# Refining a minibinder against bacterial thioredoxin

The starting design is a helical minibinder of 78 residues that meets bacterial thioredoxin with its first two helices and the loop between them.

Target sequence: MAIEVTNDSFQETLGANDLVLVDFWAPWCGPCKAMLPRLEELSTKVEGKAVVAKCNVDESPAPAQQYGVRSIPTLILFKKGQAVEQWVGVQEVATLEEKILSHSA

Starting design: DARRAYEIWKFAFRLFLRSNVDVRESVEYFVRELEKLGLTRSQRRVLRKIVRVARRSGDYRELRRLMKRFLRAMKASL

Computed backbone of the complex, before any changes:
Amino acid sequence: MAIEVTNDSFQETLGANDLVLVDFWAPWCGPCKAMLPRLEELSTKVEGKAVVAKCNVDESPAPAQQYGVRSIPTLILFKKGQAVEQWVGVQEVATLEEKILSHSA
Amino acid sequence: DARRAYEIWKFAFRLFLRSNVDVRESVEYFVRELEKLGLTRSQRRVLRKIVRVARRSGDYRELRRLMKRFLRAMKASL
């Protein structure tokens, strides 16, 4: 299940987990809603290897600002706290899963 | 506080203008949330113009101009 991360929990989540995929979204963003069921599917497929998270940029803008997010949806894969992959727009589960697995070795 | 609200909405409008999302749906959401702040008459007048553009044309150039105007009116009330 995708977890929510906030201004206060973002860095703690990155520090506690080797691989974290973060989806930056907002309630007004129609395409972001297409990612929701895909994030749940992905979370199941990568359980034990990566944490799947979502960050509402209206409520918690600081992480999006820190990592230079200019549009949404945007997804960023963090490995040991460092951004290693980024995607702009709606993404397929297989695309995300493949990259997560390639970083989990 | 009013300064924090200003910074949040400045960022939200910036993202909206770059994200190629449904204009009417997005602006309707913005109205609901902004009215919770207790808008001045001047701010509400600009917001009504934003709604009108969103419903008629959805023209991003005009929306950007009005959103900047709205943000200036928010900043002036700080």

The binder's L15, F16, V21, S26, Y29 and F30 gather around the target's W28, a loop tryptophan. Binder S26 hydrogen-bonds to that tryptophan's backbone, and binder S19 to the backbone of target I72. Binder F11 rests against the target's P61, A64 and Q65, binder E25 forms a salt bridge with target K33, and binder R18 lies beside the similarly charged target R70.

All structures and outcomes here are computed predictions, unconfirmed by experiment. Each round starts from the working design, the best so far, and is compared with it.

## Round 1

What does A to E at position 76 do? The predicted effect is neutral, and the alanine stays. This helix 4 position has no lasting contact with the target, with or without the added charge.

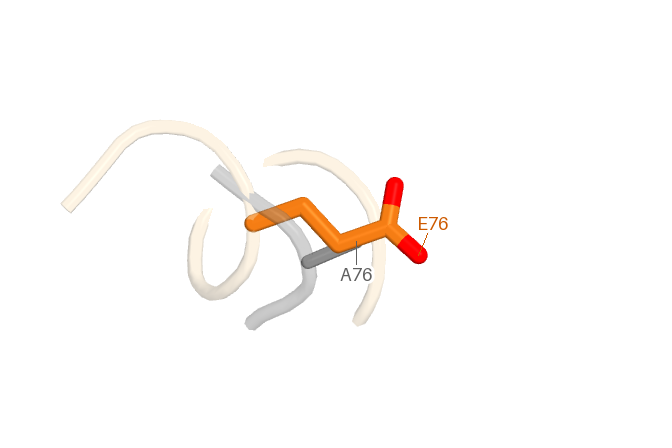
A to E at position 76, with the old side chain gray and the new one orange; target residues, blue in close-ups, are too distant to appear. Here and below, any dashes link polar atoms that lie close in one sampled model; the text counts only contacts that most of the models share.

## Round 2

How does A to I at position 73 fare? It scores below the working design and is dropped. Neither side chain engages the target from this site in helix 4, so the contacts do not explain the loss.

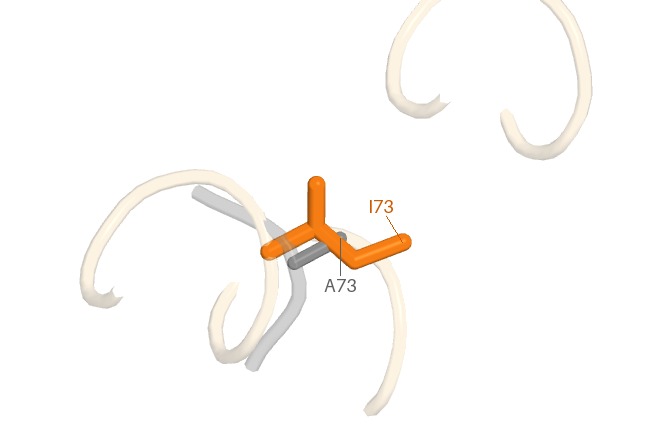
A to I at position 73, with no target residue nearby.

## Round 3

What comes of I to K at position 8 with V to R at position 31? The result is a better predicted binder, and both replacements are kept. In helix 1, I8 only grazes the target's D58 and P61, whereas K8 settles against D58, plausibly helped by their opposite charges. Position 31 in helix 2 stays off the interface, but neither replacement can be credited alone.

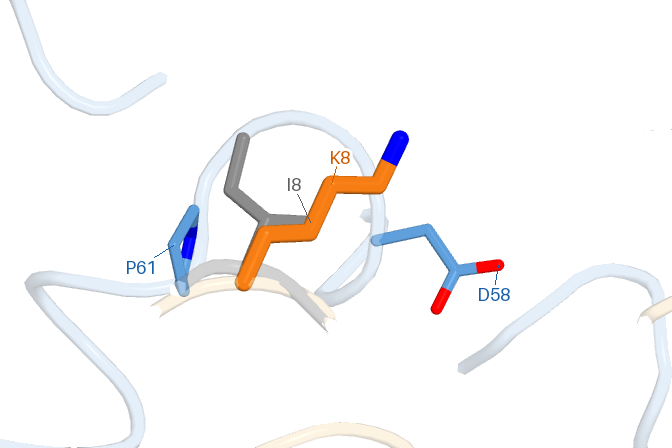
I to K at position 8, with target D58 and P61.

## Round 4

How does the design respond to R to Q at position 18 and F to V at position 30? The predicted effect is strongly negative, and both are discarded. Beforehand, binder R18 touches target R70 and binder F30 touches target W28. The variant cannot be placed reliably on the target, so its contacts are unknown. Valine may be too short to cover the tryptophan as phenylalanine does.

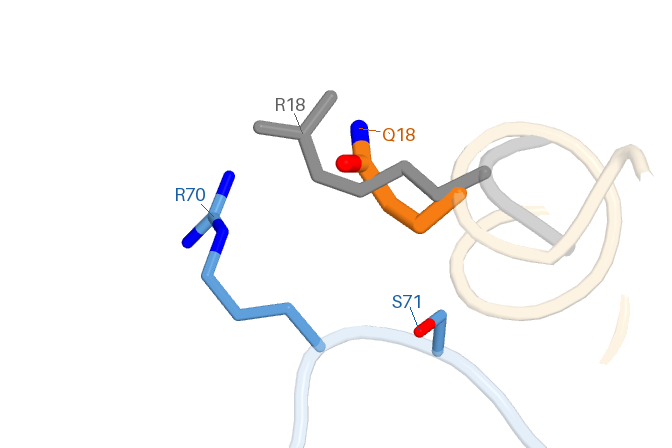
R to Q at position 18, with target R70 and S71.

## Round 5

What about L to W at position 15 with F to S at position 30? This variant is expected to be a much weaker binder and is set aside. Binder L15 normally nestles among the target's W28, V57, V69, R70 and S71, but now no trustworthy binding arrangement emerges. Tryptophan may crowd that site, while serine removes a nonpolar neighbour of target W28. Either could be responsible.

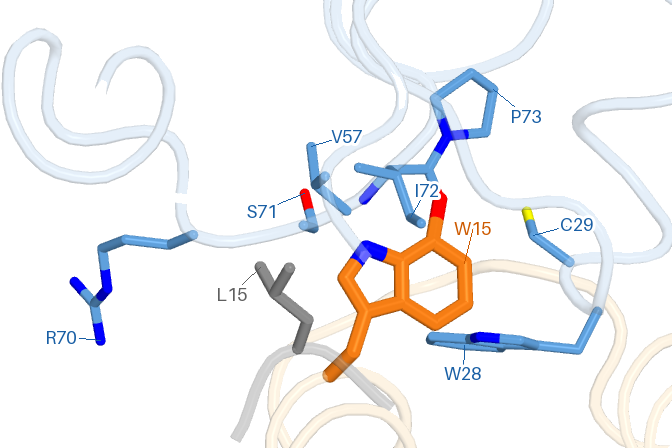
L to W at position 15, with target residues including W28, V57, R70 and S71.

## Round 6

What is the effect of E to K at position 62? It scores level with the working design and is not adopted. The charge reversal falls in helix 4, where neither residue holds a contact with the target.

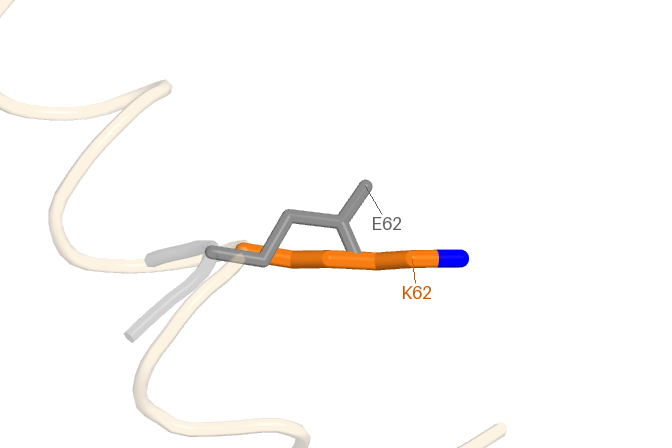
E to K at position 62, with no target residue nearby.

## Round 7

How does A to H at position 12 turn out? It gives a far poorer predicted binder, so alanine remains. In helix 1, A12 just brushes the target's W28 and D58. Histidine presses against D58 and hydrogen-bonds to it, binder Y29 also bonds to D58, and binder L15 reaches target I72. These added contacts do not explain the loss, though the larger ring may strain a close fit.

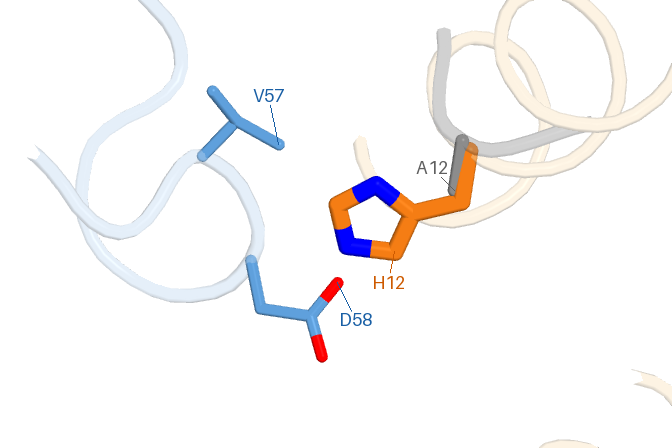
A to H at position 12, with target V57 and D58.

## Round 8

What happens with F to M at position 16? The predicted effect is neutral, and phenylalanine stays. Both side chains lean on target W28 from helix 1, suggesting that a flexible nonpolar chain can stand in for the ring.

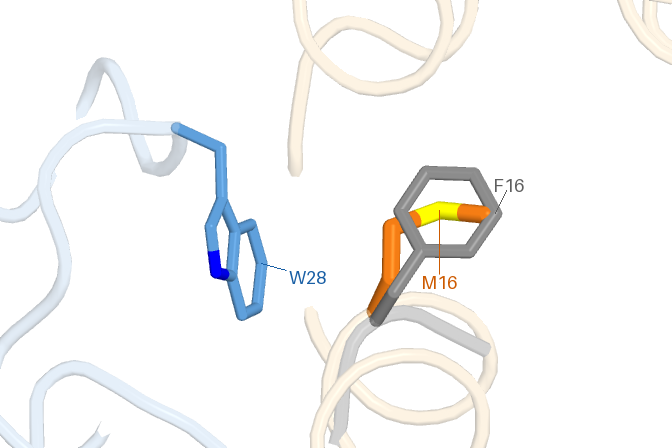
F to M at position 16, with target W28.

## Round 9

What follows from L to V at position 15 and S to F at position 26? The pair scores far below the working design and is dropped. Valine keeps the target's W28 and S71 and gains I72, but loses V57, V69 and R70. Phenylalanine touches target W28 but cannot make serine's hydrogen bond to its backbone. Binder F30 also leaves W28, while binder Y29 bonds to target D58. Both the shorter reach and the lost bond may contribute.

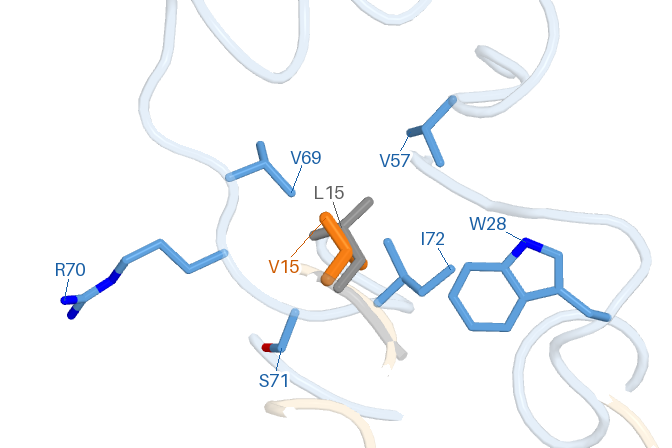
L to V at position 15, with target W28, V57, V69, R70, S71 and I72.

## Round 10

How does V to P at position 23 fare? The predicted effect is positive, and proline joins the working design. Neither residue has a settled target contact, but binder Y29 gains a hydrogen bond to target D58. Proline restricts the backbone and may steady the start of helix 2, an indirect benefit that the contacts cannot establish.

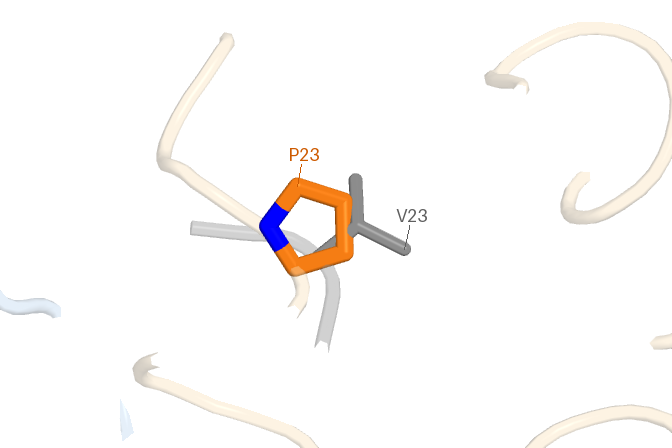
V to P at position 23, with no target residue nearby.

## Round 11

What does M to W at position 74 do? It scores about the same as the working design and is not taken up. This helix 4 site stays off the interface. Elsewhere, binder E25 gains a salt bridge with target K33, while target D58 loses its contact with binder K8 and its hydrogen bond with binder Y29.

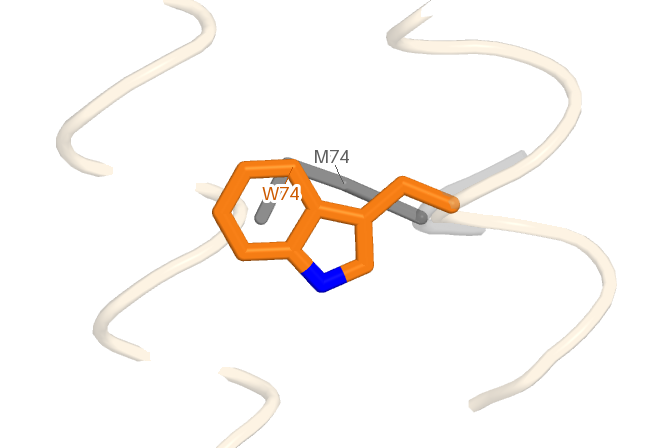
M to W at position 74, with no target residue nearby.

## Round 12

What if Y to K at position 60 accompanies M to W at position 74? The variant is expected to be a stronger binder, and both replacements carry forward. Since W74 alone is neutral, K60 appears to matter, by itself or in combination. Neither helix 4 position engages the target, binder S19 loses contact with target S71, and binder Y29 loses its bond to target D58. The contacts leave the gain unexplained.

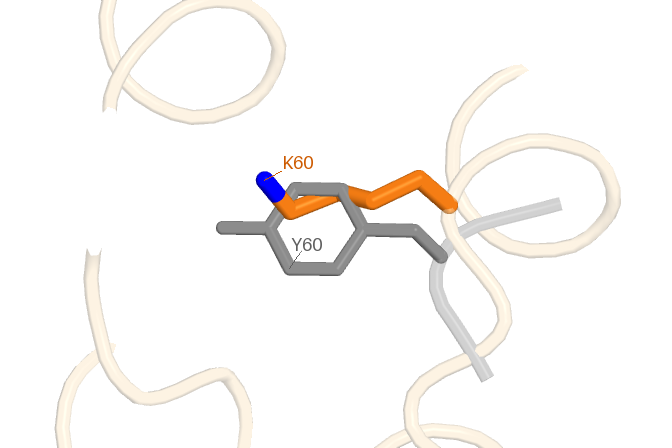
Y to K at position 60, with no target residue nearby.

## Round 13

What comes of R to D at position 18 with F to M at position 30? The predicted effect is neutral, and neither is kept. Aspartate turns a like-charge encounter with target R70 into a salt bridge, methionine maintains contact with target W28, and binder S19 regains target S71. The salt bridge may be worth little, or methionine may offset it.

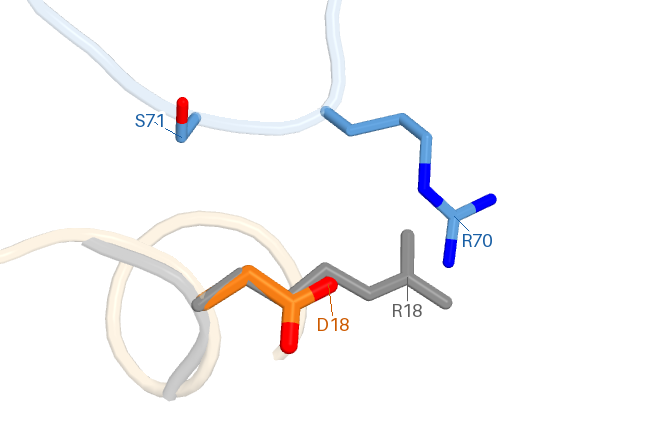
R to D at position 18, with target R70 and S71.

## Round 14

How do R to M at position 18 and S to W at position 26 fare together? They make a much poorer predicted binder and are discarded. Methionine stays against target R70 without the like charge. Tryptophan touches target W28 but loses the backbone hydrogen bond. Binder V21 also leaves target P31, while binder Y29 bonds to target D58. As in round 9, bulk at position 26 is a suspect, though it is not tested alone.

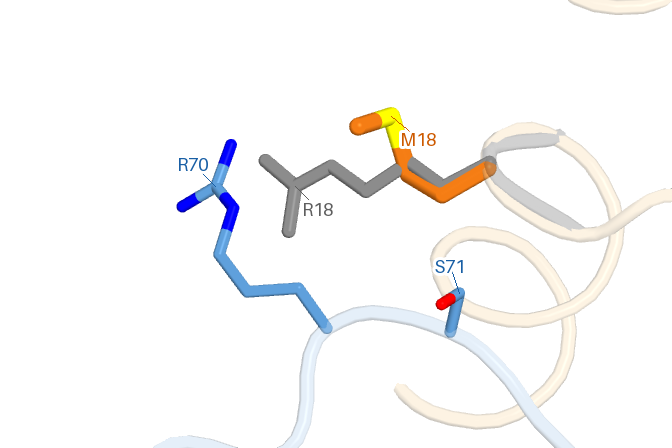
R to M at position 18, with target R70 and S71.

## Round 15

What about R to N at position 18 with Y to F at position 29? The pair scores on a par with the working design, which stays unchanged. Asparagine hydrogen-bonds to the backbone of target R70. Phenylalanine lies against the target's P27 and W28 just as tyrosine does, suggesting that the hydroxyl is dispensable.

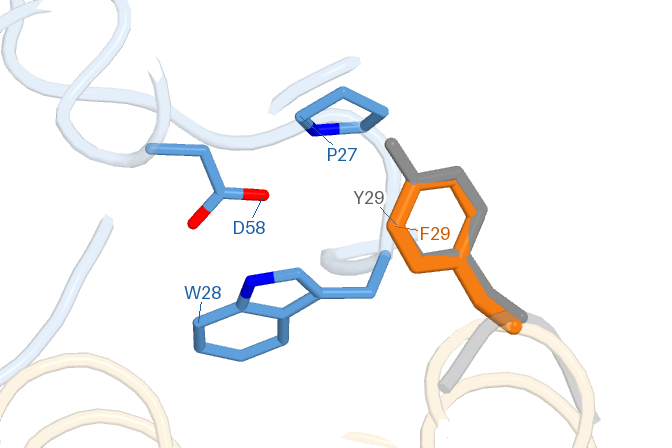
Y to F at position 29, with target P27, W28 and D58.

## Round 16

What is the effect of Y to K at position 29? The design is expected to be a far weaker binder, so tyrosine stays. Lysine still reaches the target's P27 and W28 but brings positive charge near its K33. Binder V21 slips from target P31, and binder S26 fits less closely against W28. New contacts, from binder K8 to target P61 and binder E33 to target P27 and W28, do not compensate. Repulsion and the missing ring are both plausible causes.

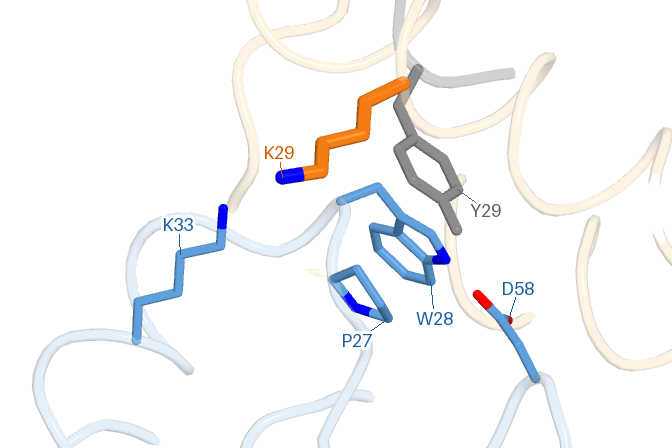
Y to K at position 29, with target P27, W28, K33 and D58.

## Round 17

What happens with E to Q at position 25 and F to A at position 30? The predicted effect is strongly negative, and both are dropped. Binder E25 only skims the target's G30 and K33, and glutamine holds no contact. Alanine falls short of target W28, although binder K8 gains target P61. Lost cover for the tryptophan is the likelier cause, consistent with rounds 4 and 5.

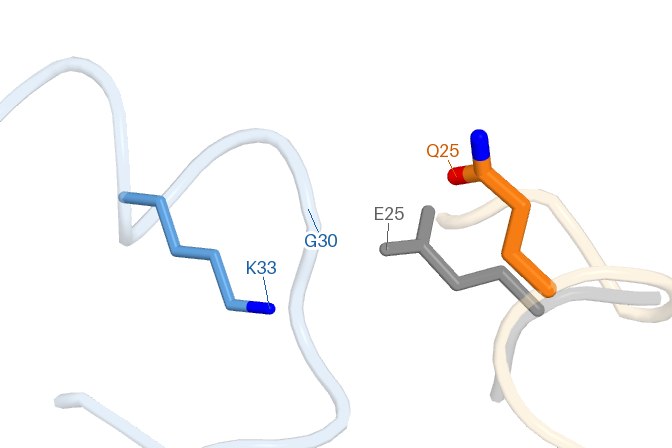
E to Q at position 25, with target G30 and K33.

## The final design and what this target wants

The best design comes from round 12 and carries K8, P23, R31, K60 and W74. It scores far above the starting design, and its interface is predicted with confidence.

Final design: DARRAYEKWKFAFRLFLRSNVDPRESVEYFRRELEKLGLTRSQRRVLRKIVRVARRSGDKRELRRLMKRFLRAWKASL

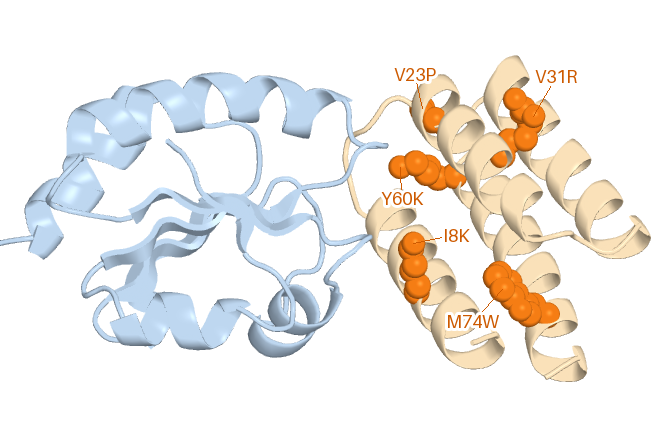
The final complex, with the target pale blue, the binder pale orange and side chains that differ from the start as orange spheres.

The predictions favor a nonpolar cradle around target W28. On the binder, that means leucine at 15, phenylalanine or methionine at 16, an aromatic ring at 29 and a sizeable nonpolar residue at 30, with serine at 26 bonding to the target's backbone. The evidence for 15, 26 and 30 comes only from paired replacements. Binder F11, S19 and V21 also carry the modelled interface, but remain untested.

Binder position 18 appears tolerant, and lysine at 8 seems to suit target D58. Positions away from the interface, such as 23 and 60, can also improve the prediction. The predictions disfavor histidine at 12, lysine at 29, isoleucine at 73, and designs with bulky residues at 26 or small ones at 30. Overall, they favor preserving the fit around target W28 over adding hydrogen bonds or salt bridges.